# Recognition of a DUF4815 protein by a helical minibinder

The target is a DUF4815 domain-containing protein from a Caulobacteraceae bacterium, possibly a single domain of it.

Target sequence: MPLEVLPYKASAAIPVQYQQNAVVDFADDRTRYGRTKGSPYYVFDLTFANREPSEFHAFQAFWEAHYPDTAFEYTEPLIRTITTGSITSGQATLTVASTSTWAANQGIRVTGAGSAGSDLVTTVSSIAGSVLTLAANASTTVTSAKVGRIIKMSCYFISSVSYEIDAACAVTYRVRVEGTATS

Starting binder, 68 residues: SRERELLEYRREKAKEYLKEAGLDVSAADVDKYSDSLLKYEVPSFSDDEFREFMVRNADFYRKYLASQ

The target's site includes an N-terminal stretch, Pro2 to Lys9, and a helix bearing Ala58, Ala61, Phe62 and Ala65. Together they offer exposed backbone and nonpolar surface, bordered by charged residues.

All structures and binding outcomes here are computed predictions, not measurements. Each step swaps binder residues in the working design, the best so far.

## Step 1: Tyr33→Leu, Glu41→Tyr, Val42→Ile, Phe53→Leu

The predicted interaction benefits greatly. Leu53 covers target Val5 and Pro7 as phenylalanine did, while Tyr41 only grazes target Pro7 and Lys9, where glutamate leaned on the lysine. Position 33 still brushes target Tyr8, and 42 has no lasting contact. These contacts do not explain the gain. All four swaps are carried forward.

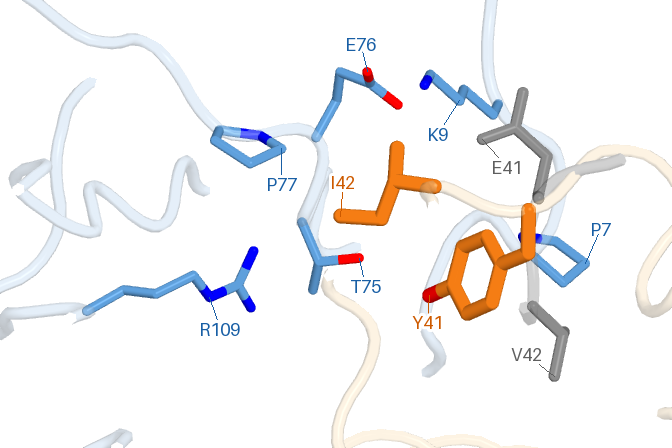
Glu41→Tyr and Val42→Ile near target Pro7, Lys9 and Arg109, with the old binder overlaid on the new pose: old side chains gray, new orange, target blue. Here and below, any dashes link polar atoms that lie close in one sampled model; the text goes by what most predictions agree on, which may be fewer bonds.

## Step 2: Lys39→Phe, Asp59→Tyr, Phe60→Pro

This variant is predicted to bind far more loosely, and cannot be placed reliably. Lys39 had formed a salt bridge with target Glu52, and Phe60 had covered target Ala61 and Phe62. Losing either could matter, as could proline distorting the helix.

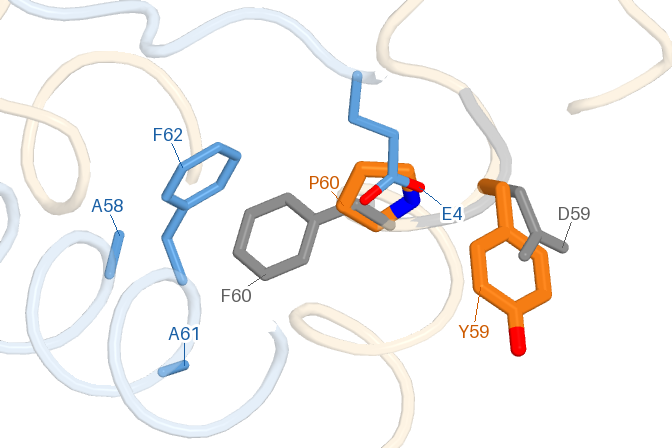
Phe60→Pro and Asp59→Tyr, overlaid on the earlier pose near target Glu4, Ala61 and Phe62.

## Step 3: Tyr64→Ile

With this swap, computed affinity falls. Tyrosine spanned target His57, Ala58 and Ala61, whereas isoleucine reaches only Ala58. The binder shifts, and its Phe60 loses a backbone hydrogen bond to target Glu4. A broad ring probably covers these small alanines better than a short, branched chain.

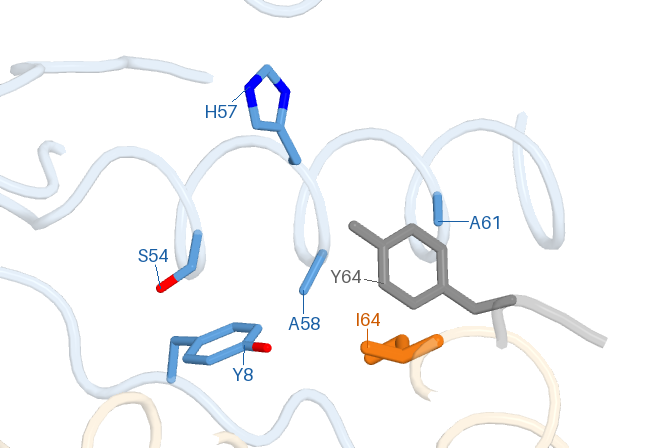
Tyr64→Ile beside target His57, Ala58 and Ala61.

## Step 4: Arg56→His, Asp59→Tyr, Tyr64→Trp

The model indicates a much weaker interface, with no dependable arrangement. Arg56 had hydrogen-bonded to the backbone of target Leu3 and paired with target Glu73. Histidine, shorter and mostly neutral, is unlikely to do both, though the enlarged side chains at 59 and 64 may share the blame.

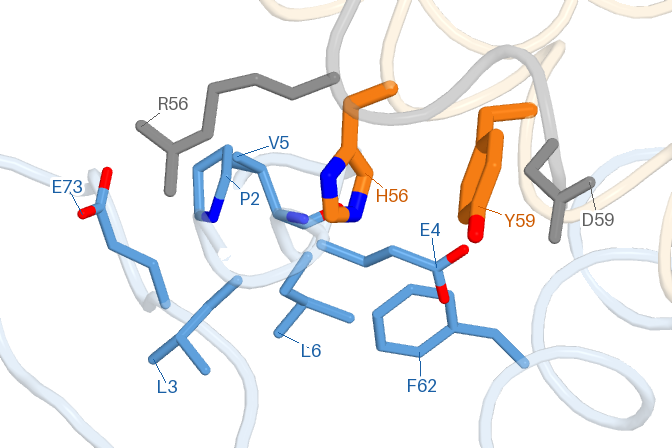
Arg56→His and Asp59→Tyr, overlaid on the earlier pose near target Leu3, Glu4 and Glu73.

## Step 5: Asp59→Pro

Following this swap, the modelled complex is more stable. Aspartate held a negative charge near target Glu4, which neutral proline merely brushes, so relieved repulsion may contribute. Elsewhere, binder Asp35, Tyr40 and Tyr41 gain contacts with target Ser54, Glu52 and Lys9, respectively. Pro59 is kept.

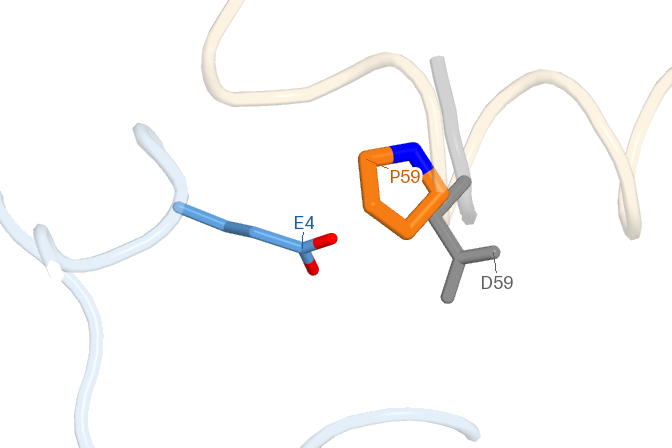
Asp59→Pro beside target Glu4.

## Step 6: Ser34→Leu, Asp35→Glu, Leu37→Gly

The predicted grip is tighter than before. Glycine gives up leucine's packing against target Pro7 and Tyr8, but binder Leu38 takes over at Pro7, and binder Tyr40 gains a hydrogen bond to target Glu52. Position 35 keeps its backbone bond to target Ser54, while 34 stays out of contact. Glycine may let its neighbours settle, although its effect is not isolated. All three swaps join the working design.

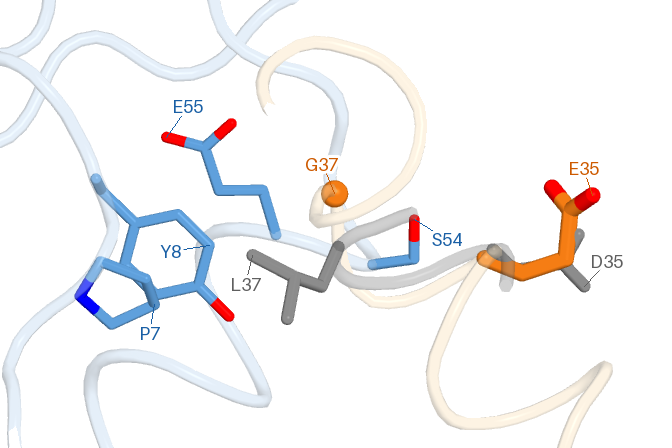
Asp35→Glu and Leu37→Gly near target Pro7, Tyr8, Ser54 and Glu55.

## Step 7: Arg10→Thr

The modelled interaction suffers. Arginine only skimmed target Ser118, and threonine has no persistent partner, a difference too small to explain the loss.

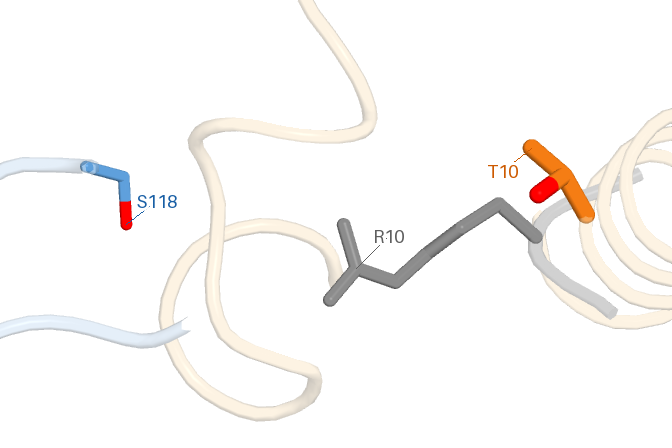
Arg10→Thr near target Ser118.

## Step 8: Leu38→Phe, Tyr41→Trp, Ser44→Asp, Phe60→Val

Binding is expected to be far looser than in the working design. Position 38 leaves target Pro7, Trp41 lacks tyrosine's hydrogen bonds to target Arg51 and Glu55, and Val60 falls short of target Ala61 and Ala65. Asp44 gains a salt bridge to target Lys9 but approaches the like-charged target Asp119. The combined costs apparently outweigh the new bridge.

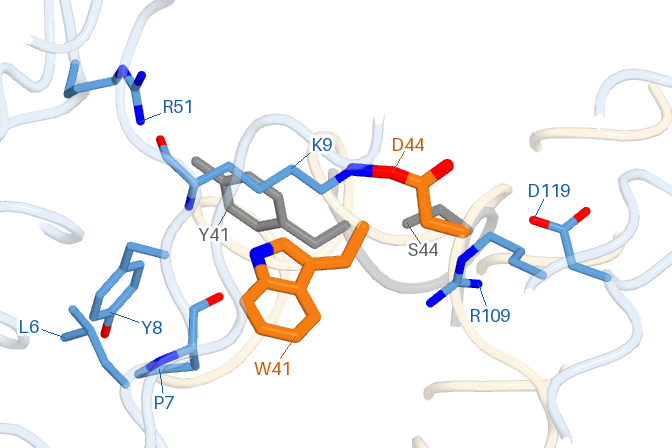
Tyr41→Trp and Ser44→Asp near target Lys9, Arg51, Arg109 and Asp119.

## Step 9: Pro59→Asp

With aspartate restored, predicted affinity falls. Both residues make only glancing contact with target Glu4, but binder Asn57 stops packing against it. The preference matches step 5, yet no close charge repulsion appears here, so proline may also act through backbone shape.

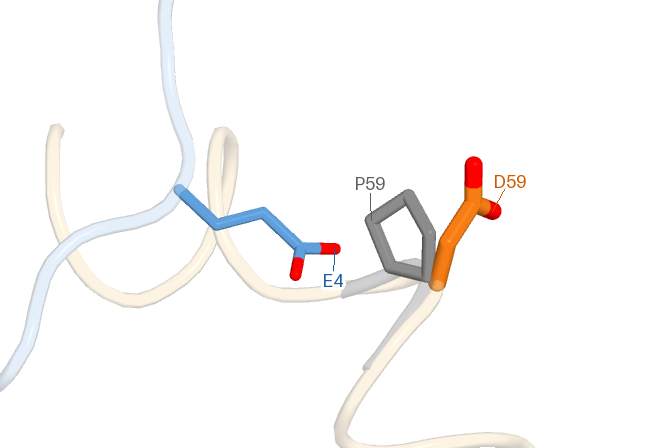
Pro59→Asp beside target Glu4.

## Step 10: Arg2→Thr, Leu38→Ile, Glu49→Arg, Phe60→Arg

The model finds the interface greatly weakened and its geometry uncertain. Glu49 had paired with target Arg109, which arginine would tend to repel. Arg60 would bring charge onto the nonpolar patch of target Ala61, Phe62 and Ala65. Both are plausible causes, inseparable from the other swaps.

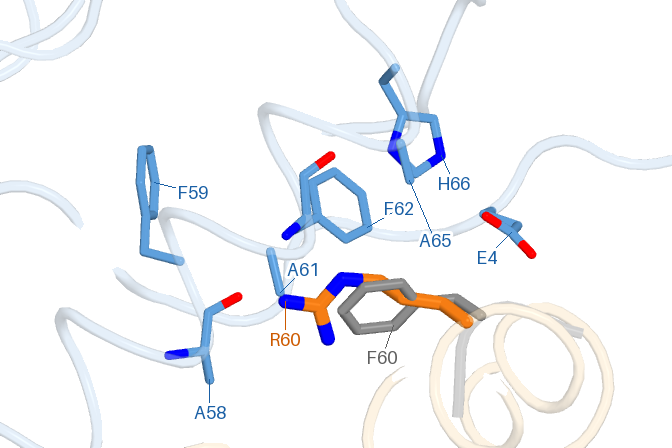
Phe60→Arg, overlaid on the earlier pose near target Ala61, Phe62 and Ala65.

## Step 11: Arg10→Lys, Ser36→Ile, Leu38→Ser, Pro59→Asp

After these swaps, the computed complex is far less stable and has no trustworthy pose. Ser36 had made a backbone hydrogen bond to target Tyr8, and small, polar Ser38 would poorly replace leucine against target Pro7. Asp59 is already disfavored alone.

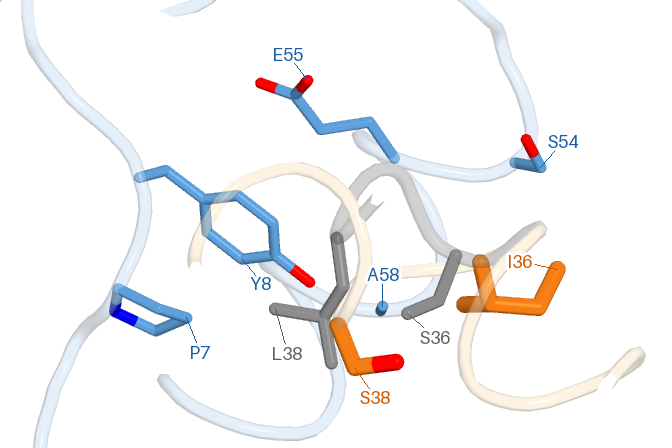
Ser36→Ile and Leu38→Ser, overlaid on the earlier pose near target Pro7 and Tyr8.

## Step 12: Tyr40→Leu, Arg56→Ser, Pro59→Ala

The variant's predicted grip is looser. Leu40 loses tyrosine's packing and hydrogen bond with target Glu52, and Ser56 lacks arginine's bonds to target Leu3 and Glu73. Position 59 still just grazes target Glu4. A new salt bridge from the binder's own Glu52 to target Lys152 seems insufficient compensation.

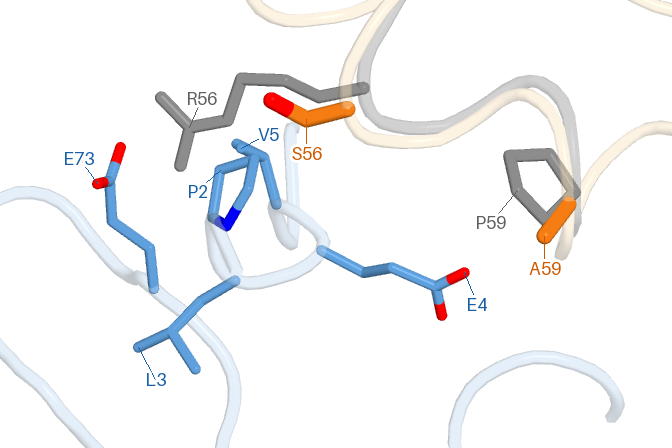
Arg56→Ser and Pro59→Ala near target Leu3, Glu4 and Glu73.

## Step 13: Ser36→Leu, Leu38→Met, Ser46→Met, Leu53→Ile

The predicted interaction suffers badly, leaving the binder's placement unresolved. The serines had met target Tyr8 and Val121, and both leucines had rested on target Pro7. Larger or differently branched side chains may spoil these fits, but no single cause can be identified.

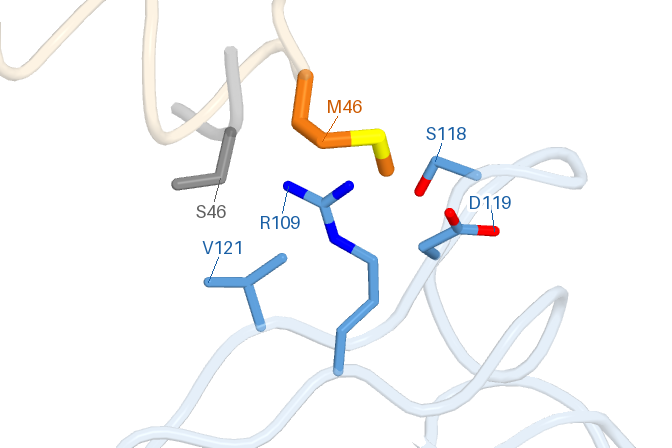
Ser46→Met near target Arg109, Asp119 and Val121.

## Step 14: Tyr64→Phe

Predicted binding is about on par with the working design. Phenylalanine still covers target Ala58 and Ala61 and also meets target His57. Together with step 3, this suggests that the ring matters and the hydroxyl is dispensable. Tyr64 stays.

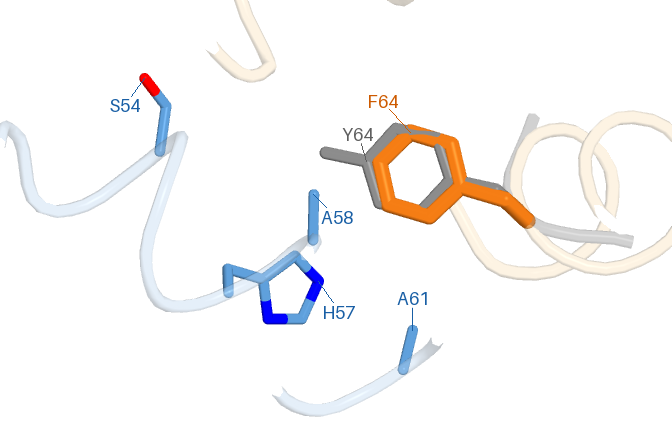
Tyr64→Phe beside target His57, Ala58 and Ala61.

## Step 15: Leu6→Ala, Pro43→Asp, Glu49→Gln

With these swaps, modelled affinity drops. Gln49 still lies against target Val121 but, being neutral, forfeits the salt bridge to target Arg109. Positions 6 and 43 lose touch with target Ser118, and binder Ser44 loses its backbone bond to target Arg109. Any of these losses may contribute.

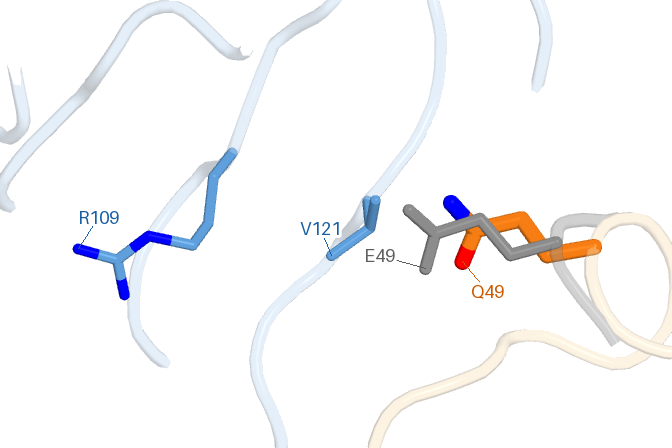
Glu49→Gln beside target Arg109 and Val121.

## Step 16: Lys39→Ala

According to the model, the interface weakens. Neither side chain holds a steady target contact in this setting. However, binder Leu38 slides from target Pro7 to Tyr8 and Ala58, and binder Tyr40 loses its hydrogen bond to target Glu52. Lysine may therefore help position its neighbours.

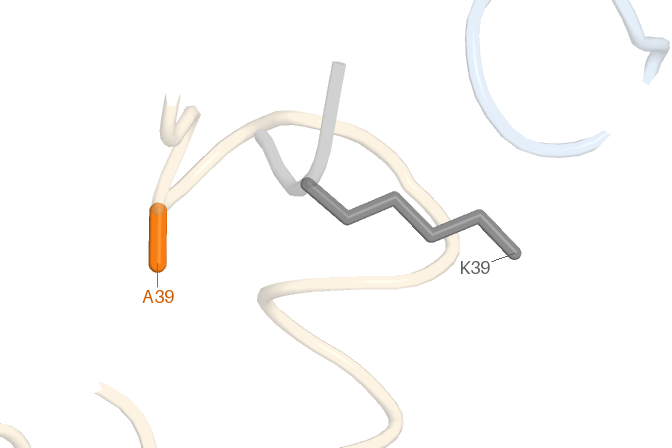
Lys39→Ala, with the old binder overlaid on the new pose and no target residue near enough to draw.

## Step 17: Tyr40→His, Arg56→Val, Phe60→Val

Following these swaps, the predicted complex is much less stable, with no convincing binding mode. The old side chains had engaged target Glu52, Glu73 and the Phe62 patch, respectively. Shrinking them together probably removes several supports at once.

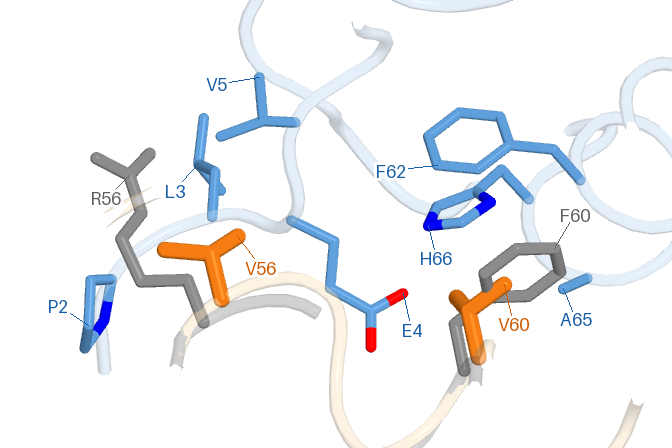
Phe60→Val and Arg56→Val, overlaid on the earlier pose near target Pro2, Leu3 and Phe62.

## Step 18: Phe60→Tyr

The computed grip is looser than before. Tyrosine keeps the packing against target Ala61, Phe62 and Ala65 and adds a hydrogen bond to the Phe62 backbone. Stripping water from its hydroxyl may cost more than that bond repays.

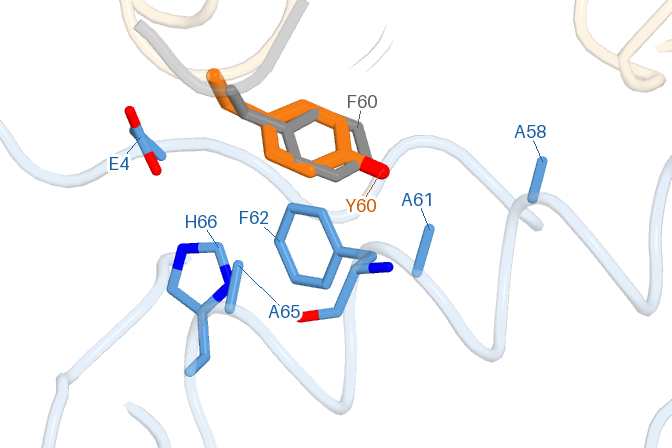
Phe60→Tyr beside target Glu4, Ala61, Phe62 and Ala65.

## The resulting design

The best design carries the swaps of steps 1, 5 and 6, and is predicted to bind far better than the start, with a confidently modelled interface.

Final sequence: SRERELLEYRREKAKEYLKEAGLDVSAADVDKLLESGLKYYIPSFSDDEFRELMVRNAPFYRKYLASQ

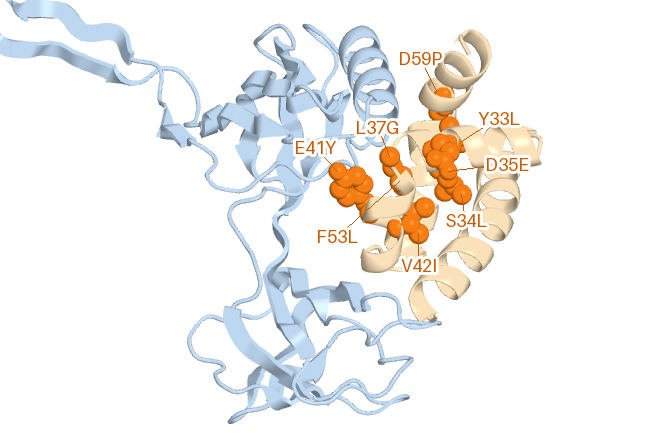
The whole final complex, target pale blue and binder pale orange, with side chains that differ from the start as orange spheres.

## What this target wants

Against the target's alanine-rich helix, the predictions favor binder rings: phenylalanine at 60, and tyrosine or phenylalanine at 64. Along its N-terminal stretch, they favor nonpolar packing from binder Leu38 and Leu53, with Arg56 and Asn57 bonding to the target's backbone.

Around this core, the favored design pairs binder Arg56 with target Glu73 and binder Glu49 with target Arg109, while tyrosines at 40 and 41 hydrogen-bond to charged target residues. Support for these pairings, the leucines and glycine at 37 comes from contacts and combined swaps. Single swaps support binder Pro59, Arg10 and Lys39, despite their scant contact.

The predictions argue against aspartate at 59, a hydroxyl on the ring at 60 and isoleucine at 64. Less directly, they disfavor shortening 56 or 60, charging 60, and removing the negative charge at 49.